How does a binder grip a surface where greasy side chains lie among acidic ones? Burying the former is favorable, but covering a carboxylate costs it its water unless a polar partner takes over. This site on the addiction module toxin RelE from Bacteroidota poses that problem to a nanobody. All structures and binding effects here are products of computation, with none measured.

Target sequence: MLIKDFKLIHTDFVKKLVNTELYEMRVSVGTNEYRSILFSIDHENIIEATQVVILNGFLKKSTKDYNKQIKKAEKILNNLES

Starting nanobody: QVQLQESGGGLVQAGGSLRLSCTTSGLTSNGYVLSWFRQAPGEEREFVGAILRKIGLTDYADSVKGRFTISRDNAKNTFYLQMNSLKTEDTAVYYCAAIRIRGGRKGRYKRYWGQGTQVTVSS

Predicted starting complex, target first:
């Protein structure tokens, strides 16, 4: 989990996750496509945010694994704010 | 009414060290990101580093990695910036800041700032 001071300008690589406050960022490293689950700290619109929390990162293997990773990210976020 | 106050700024020779402190009050939970920023004359305020208050996880701007370290002492409501191997380009007003990770609707996205402390690195 990382705290980054950056501004996301590549909307094609970031999407809002339905029924959550979370975003998914796609990162290509070599031939692999990793996913990072982000939460914007300082702005509602992540494109305008300057600080985000990267909650977890993973290599997408299946839809079932993907949903499990989203639930894990939500648990991480809930534990940080309590 | 979150309040922050920096201390420990001053004049230091290049290659030297300095430790800044930020005393906080009004933090109602551990769910805050505690950060250091800096601003040189004519420049925009830039991120230096941050620490998650609850778990102590840190992150840093590339320009200070390996030289600066952030820590916190939650019992004293204080967090710190240890600056080593200082360079003239580190000269700036340093600000501490706090923001709640995911507060309620009121105060959401509000960053609270200290007044700043001057750090001057001479050659």
């Amino acid at each position: 989990m990382l705290i980054k001071d950056f501004k996301l300008i590549h909307t094609d690589f970031v999407k809002k996750l339905v029924n959550t406050e979370l975003y998914e960022m796609r990162v290509s490293v070599g031939t692999n496509e990793y996913r990072s689950i982000l939460f914007s700290i300082d702005h509602e619109n992540i494109i305008e945010a300057t600080q985000v929390v990267i909650l977890n990162g993973f290599l997408k293997k299946s839809t079932k694994d993907y949903n499990k990773q989203i639930k894990k990210a939500e648990k991480i976020l809930n534990n940080l704010e309590s | 009414q979150v309040q922050l106050q920096e201390s420990g700024g001053g004049l230091v020779q290049a290659g030297g060290s300095l430790r800044l402190s930020c005393t906080t009050s009004g933090l109602t939970s551990n769910g805050y990101v505690l950060s250091w920023f800096r601003q040189a004359p004519g420049e925009e305020r830039e991120f230096v580093g941050a620490i998650l208050r609850k778990i102590g996880l840190t992150d840093y701007a590339d320009s200070v990695k390996g030289r600066f370290t952030i820590s916190r002492d939650n019992a004293k409501n204080t967090f710190y910036l240890q600056m080593n191997s200082l360079k003239t380009e580190d000269t700036a007003v340093y600000y501490c800041a706090a923001i709640r990770i995911r507060g309620g609707r009121k105060g959401r996205y509000k960053r609270y700032w200290g007044q700043g402390t001057q750090v001057t690195v001479s050659s």

Numbering runs sequentially along each chain, without an antibody numbering scheme. Mutations are always in the binder. Each mutant is made from and compared with the reference, the best design so far.

What follows from G to D at position 31 in CDR1, with R to L at position 108 in CDR3? G31 grazes target L80, E81 and S82, while R108 forms a salt bridge with target E21. The mutant comes out behind in the prediction. D31 rests against target E81, and L108 has no steady contact. Pairing two acids while removing a positive charge probably suits this surface poorly.

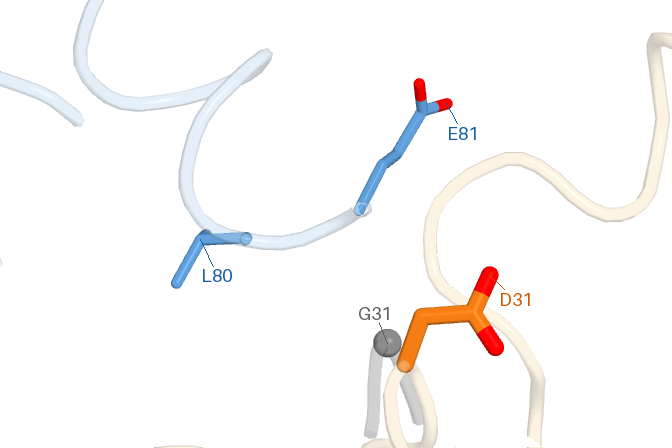
G to D at position 31 near target L80 and E81, with the old side chain gray, the new one orange and target residues blue. In every panel, a dashed line is a polar contact in that particular model; a bond that most other predictions lack is treated as absent in the text.

How about L to I at position 52 in CDR2, with G to R at position 103 in CDR3? L52 lies against target I3 and L80; G103 has no steady partner. This pair comes out ahead in the prediction and becomes the reference. I52 keeps only I3. R103 lies along target E21, F39, L77 and E81, hydrogen bonds to N78 and forms a salt bridge with E81, while binder R102 gives up F39 and L77. Arginine plausibly fits because its stem covers hydrophobic groups while its tip meets polar ones.

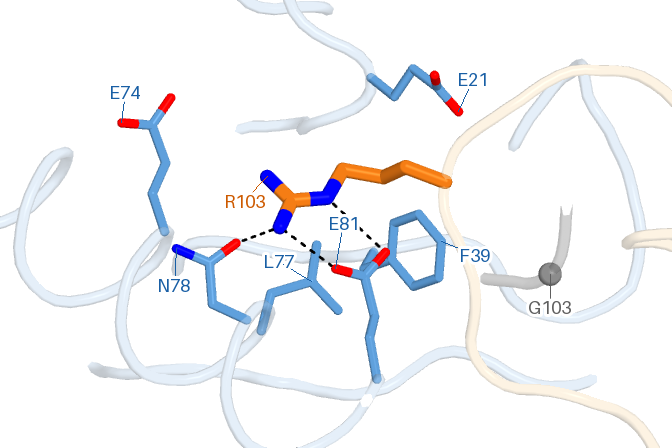
G to R at position 103 by target E21, F39, L77, N78 and E81, with the old binder laid onto the new pose.

What do R to N at position 100 and R to M at position 108 do? In CDR3, R100 hydrogen bonds to the backbone of target E81. R108 pairs with target E21, touches F39 and bonds to the S40 backbone. The prediction has this mutant coming out behind. N100 finds no steady partner and M108 keeps only F39, suggesting that hydrophobic contact does not replace the lost polar bonds.

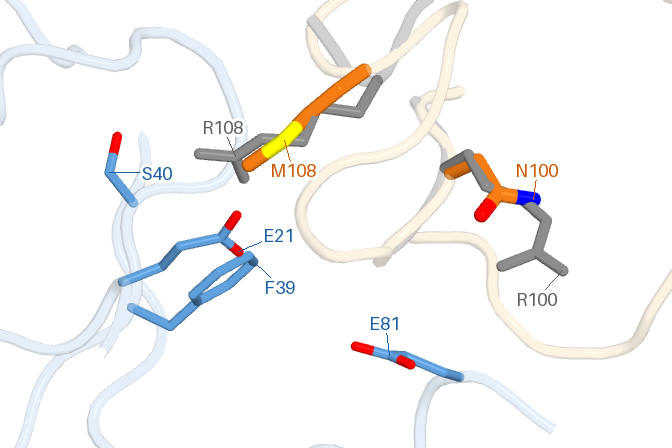
R to N at position 100 and R to M at position 108, with target E21, F39, S40 and E81.

What happens with I to F at position 51 in CDR2 and R to N at position 102 in CDR3? I51 only brushes target I3, and R102 now just skims target F39 and E81. Together they come out behind in the prediction. F51 has no steady contact, and N102 remains peripheral. Binder K54 loses its hydrogen bonds to target N79, so the bulky ring may disturb CDR2.

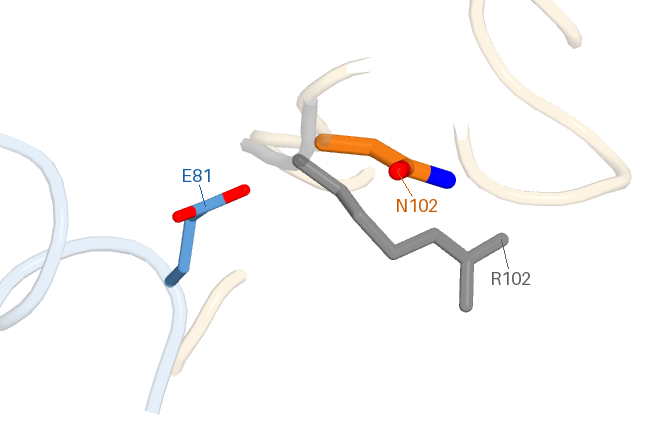
R to N at position 102, with target E81.

How does CDR3 respond to I to Q at position 101 and Y to L at position 109? I101 sits on target F39 and L80. Y109 covers target D42, H43 and E44 and bonds to the E44 backbone. Here the mutant comes out far behind in the prediction. Q101 makes only glancing contacts, and L109 just a backbone hydrogen bond with target D42. An amide among hydrophobic residues is a likely cost, though the mutations are not separated.

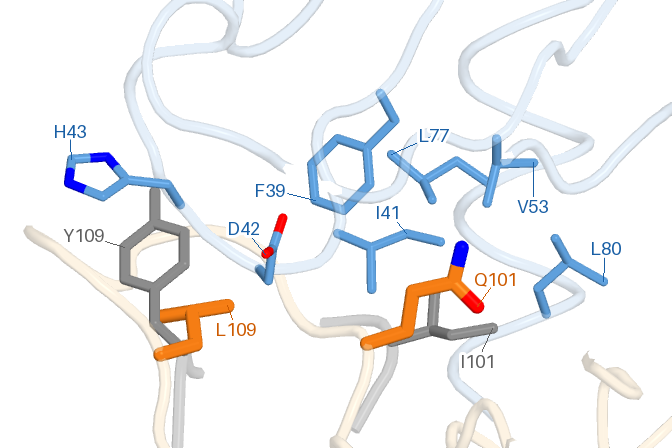
I to Q at position 101 and Y to L at position 109, with target F39, I41, D42, H43 and L80.

What of I to W at position 52 and R to T at position 103? I52 touches target I3, and R103 spans target E21, F39, L77, N78 and E81. In the prediction, this comes out far behind. W52 meets target V53 and L80 instead, and T103 holds nothing steadily. Threonine is presumably too short, and tryptophan may crowd its neighbors, as binder V33 and A50 also lose contacts.

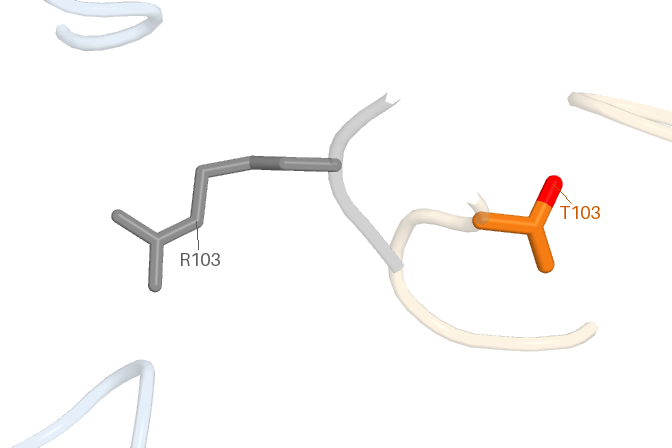
R to T at position 103, with the old binder laid onto the new pose and no target residue close enough to draw.

Where do S to W at position 35 in CDR1 and A to T at position 50 in CDR2 lead? S35 hydrogen bonds to target Q51, and A50 touches target I3. The result comes out behind in the prediction. W35 keeps the bond and adds target I41, but T50 loses I3, and binder F47 and R111 lose contacts with target D5 and Q51 respectively. The added bulk may push the surfaces apart.

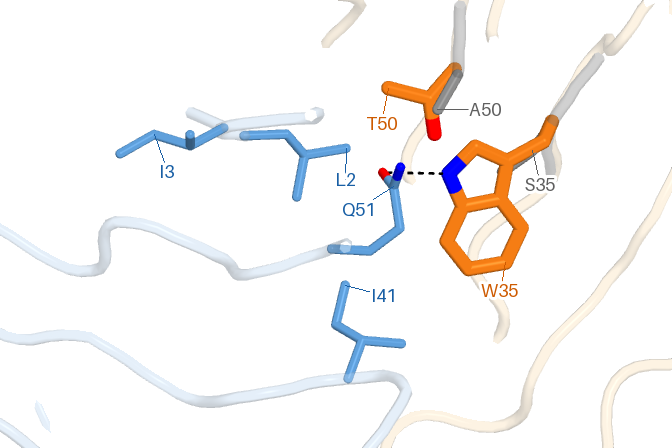
S to W at position 35 and A to T at position 50, with target L2, I3, I41 and Q51.

What comes of V to L at position 33 in CDR1 and R to K at position 100? V33 nestles against target I3 and I41; R100 bonds to the backbone of target E81. The mutant comes out far behind in the prediction. No reliable binding arrangement emerges, so contacts cannot explain why. Even substitutions within a chemical class can change the fit.

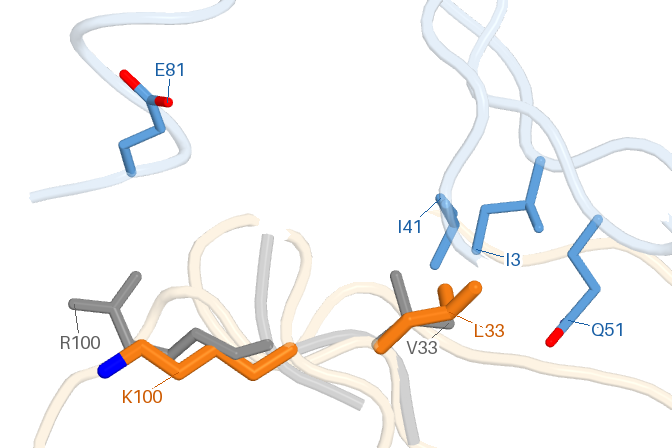
V to L at position 33 and R to K at position 100, laid onto the earlier pose with target I3, I41 and E81.

And S to T at position 35, with R to K at position 103? S35 bonds to target Q51, while R103 reaches across target F39 and L77 to N78 and E81. These come out about level in the prediction, and the reference stays. T35 keeps its bond, and K103 keeps arginine's contacts except the E81 salt bridge. A long, positive side chain seems sufficient in this setting.

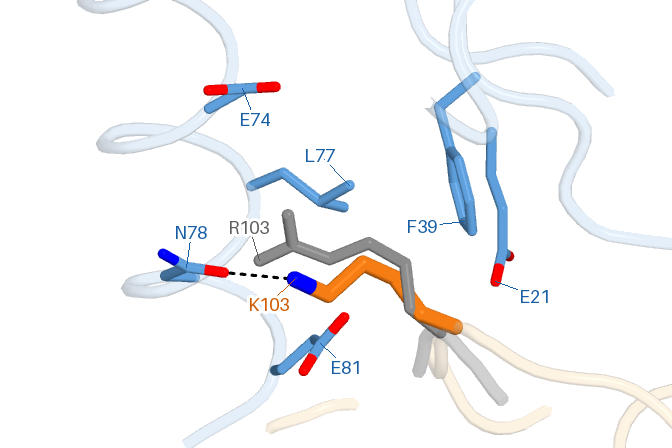
R to K at position 103, with target E21, F39, L77, N78 and E81.

What is the effect of I to L at position 51 and Y to F at position 109? I51 grazes target I3; Y109 covers target D42 to E44 and bonds to the E44 backbone. The prediction shows a near tie, leaving the reference unchanged. L51 has no steady contact, while F109 covers the same loop plus target I41. The tyrosine hydroxyl appears dispensable.

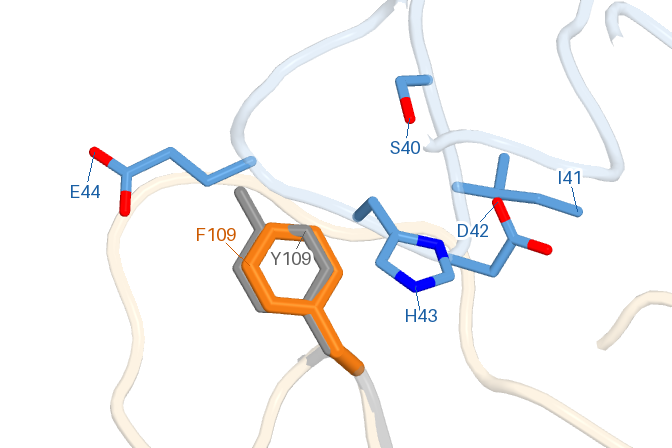
Y to F at position 109, with target S40, I41, D42, H43 and E44.

How do I to N at position 101 and R to V at position 108 fare? I101 rests on target F39 and L80, and R108 engages target E21, F39 and S40. They come out far behind in the prediction. The complex cannot be modelled with confidence. Removing both a hydrophobic contact and a salt bridge is a plausible cause.

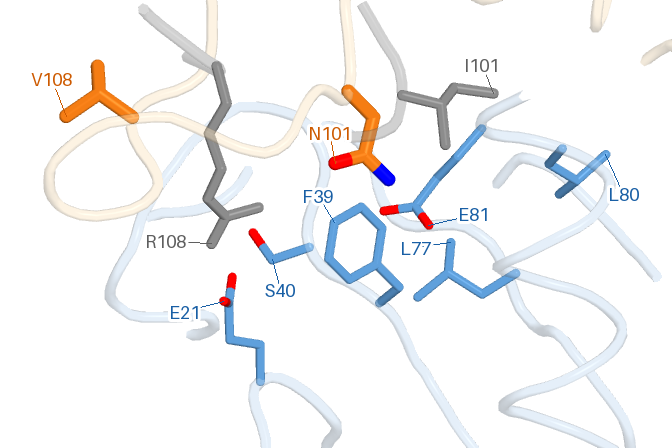
I to N at position 101 and R to V at position 108, laid onto the earlier pose with target E21, F39, S40 and L80.

What about V to A at position 33 and I to P at position 99 in CDR3? V33 touches target I3 and I41, and I99 touches target I41 and D42. This mutant comes out far behind in the prediction. Its placement is too uncertain to read contacts from. Both mutations trim side chains that cover I41, and proline may also distort the loop.

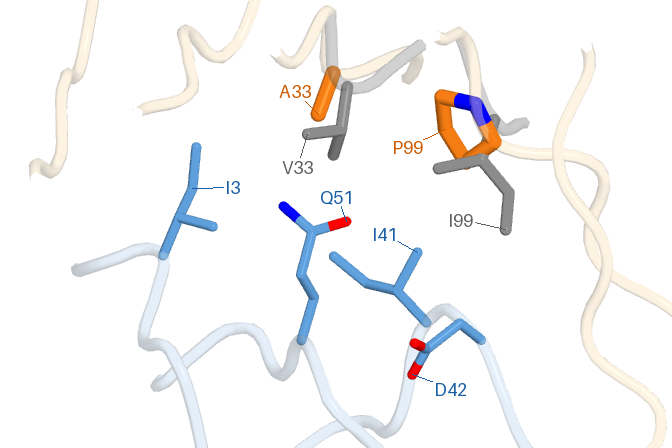
V to A at position 33 and I to P at position 99, laid onto the earlier pose with target I3, I41 and D42.

What results from R to Y at position 100 and R to M at position 108? R100 bonds to the backbone of target E81, and R108 to target E21 and the S40 backbone. The combination comes out far behind in the prediction. Y100 merely brushes E81, and M108 has no steady partner. The earlier M108 mutant with N100 loses less, suggesting that tyrosine is the poorer fit at position 100.

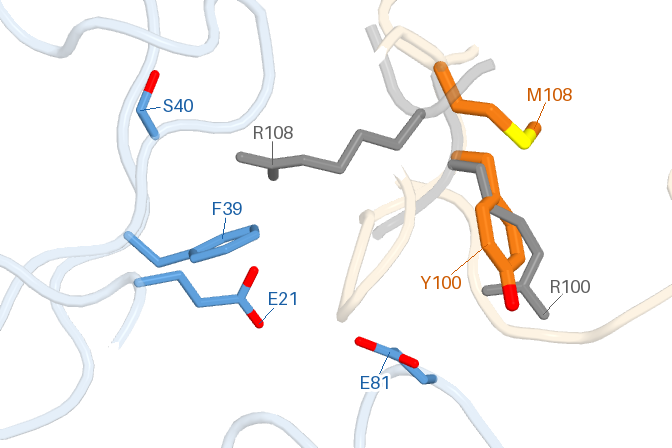
R to Y at position 100 and R to M at position 108, with target E21, F39, S40 and E81.

How does the binder take S to R at position 35 and R to K at position 108? S35 bonds to target Q51; R108 contacts target E21, F39 and S40. It comes out behind in the prediction. R35 keeps Q51 and forms a salt bridge with target D42, but binder R111 loses its own bridge there. K108 retains only E21. The new charge apparently displaces an existing interaction.

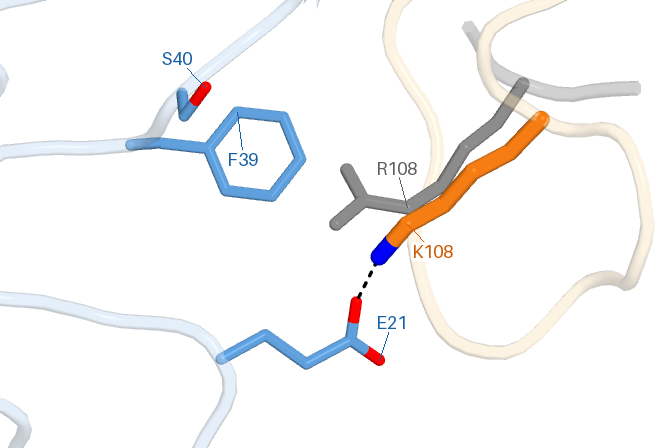
R to K at position 108, with target E21, F39 and S40.

What changes with S to N at position 35 and R to T at position 102? S35 has its hydrogen bond to target Q51, and R102 skims target F39 and E81. The mutant comes out ahead in the prediction, and both mutations carry forward. N35 and T102 each make only faint contact, and binder A50 and I52 lose target I3. The contacts do not explain this gain.

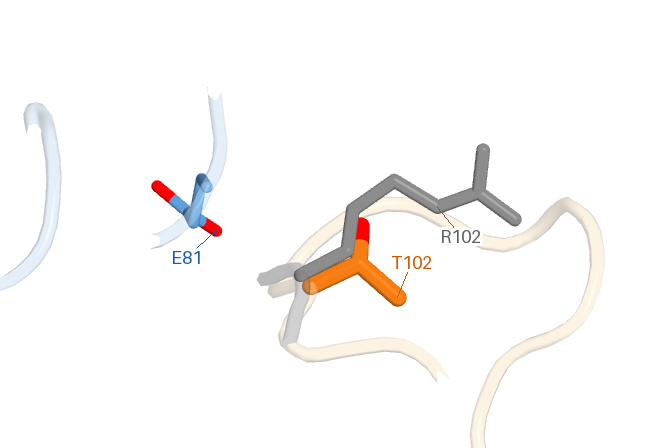
R to T at position 102, with target E81.

What follows from I to M at position 101 and R to K at position 103? I101 lies on target F39, I41 and L80; R103 spans target E21, F39, L77, N78 and E81. In the prediction the pair comes out far behind. M101 loses F39, and K103 keeps only E21 and a backbone bond to E81. Since lysine is tolerated earlier, flexible methionine may be unsettling the loop, although the reference also differs.

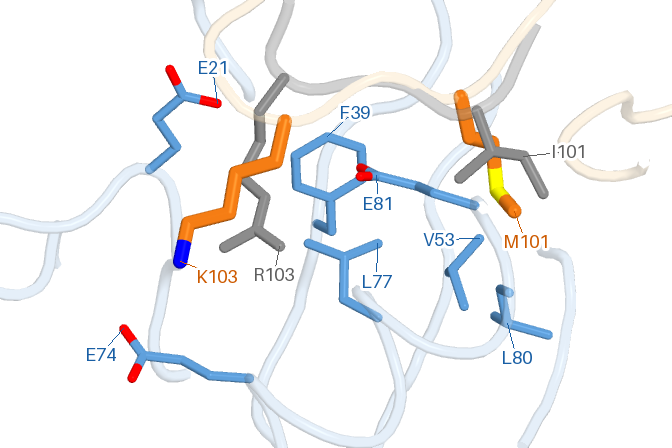
I to M at position 101 and R to K at position 103, with target E21, F39, L77, L80 and E81.

What do G to N at position 104 and Y to Q at position 109 bring to CDR3? G104 has no steady contact, and Y109 covers target I41 to E44. This mutant comes out ahead in the prediction and takes over as the reference. N104 stays free, while Q109 touches target D42 and pairs with it backbone to backbone. Binder A50 and I52 regain target I3, and R108 leaves target E21. The loop seems to resettle, with neither mutation separately creditable.

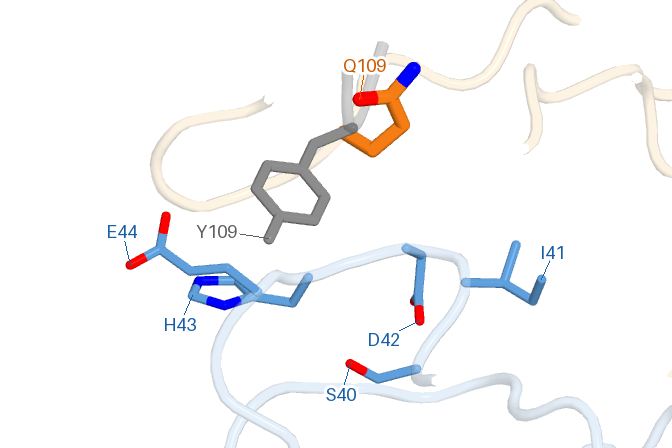
Y to Q at position 109, with target S40, I41, D42, H43 and E44.

How about R to F at position 105 and R to N at position 108? In CDR3, R105 touches target F39 and E44 and bonds to the backbones of S40, I41 and H43. R108 now pairs with target D42, touches H43 and bonds to the E48 backbone. The prediction has them coming out far behind. F105 lies over target I41 to E44, and N108 keeps only H43. A ring cannot donate hydrogen bonds, which, with the lost salt bridge, probably explains the drop.

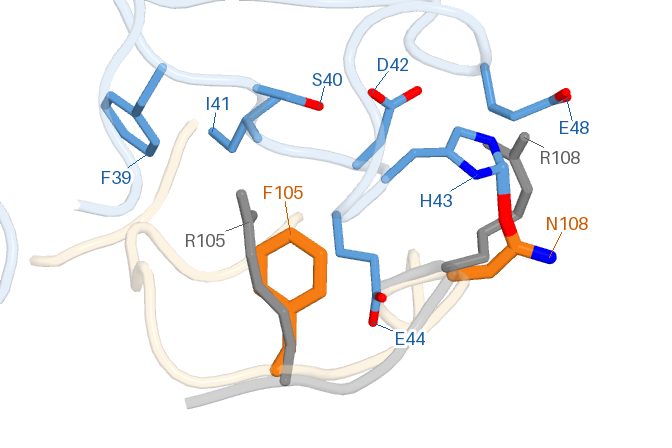
R to F at position 105 and R to N at position 108, with target F39, S40, I41, D42, H43, E44 and E48.

The best design carries N35, I52, T102, R103, N104 and Q109. It comes out far ahead of the start in the prediction, with a confidently modelled interface.

Final nanobody: QVQLQESGGGLVQAGGSLRLSCTTSGLTSNGYVLNWFRQAPGEEREFVGAIIRKIGLTDYADSVKGRFTISRDNAKNTFYLQMNSLKTEDTAVYYCAAIRITRNRKGRQKRYWGQGTQVTVSS

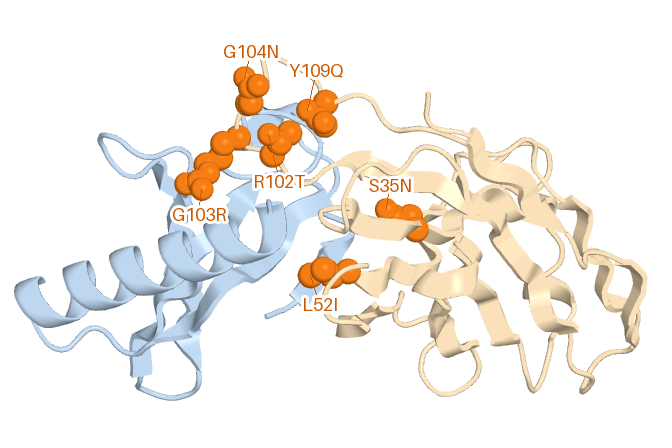
The final complex, with the target pale blue, the binder pale orange and side chains that differ from the start as orange spheres.

The predictions favor closely fitting aliphatic side chains over the target's hydrophobic patch: binder V33 and I99 on target I41, A50 and I52 on I3, and I101 on L80. Around it they favor long, positive hydrogen bond donors. Binder R103 crosses target F39 and L77 to reach N78 and E81, R105 holds the backbone from S40 to H43, R108 and R111 pair with D42, and K54 bonds to N79 and S82. Binder position 109 needs no ring, and positions 35 and 102 accept modest polar residues.

Because mutations come in pairs, individual blame remains an inference. Still, the predictions disfavor large side chains at binder position 35, bulky rings at 51 or 52, an acid beside target E81, shortening binder R103, and replacing V33, I99, R100, I101, R105 or R108.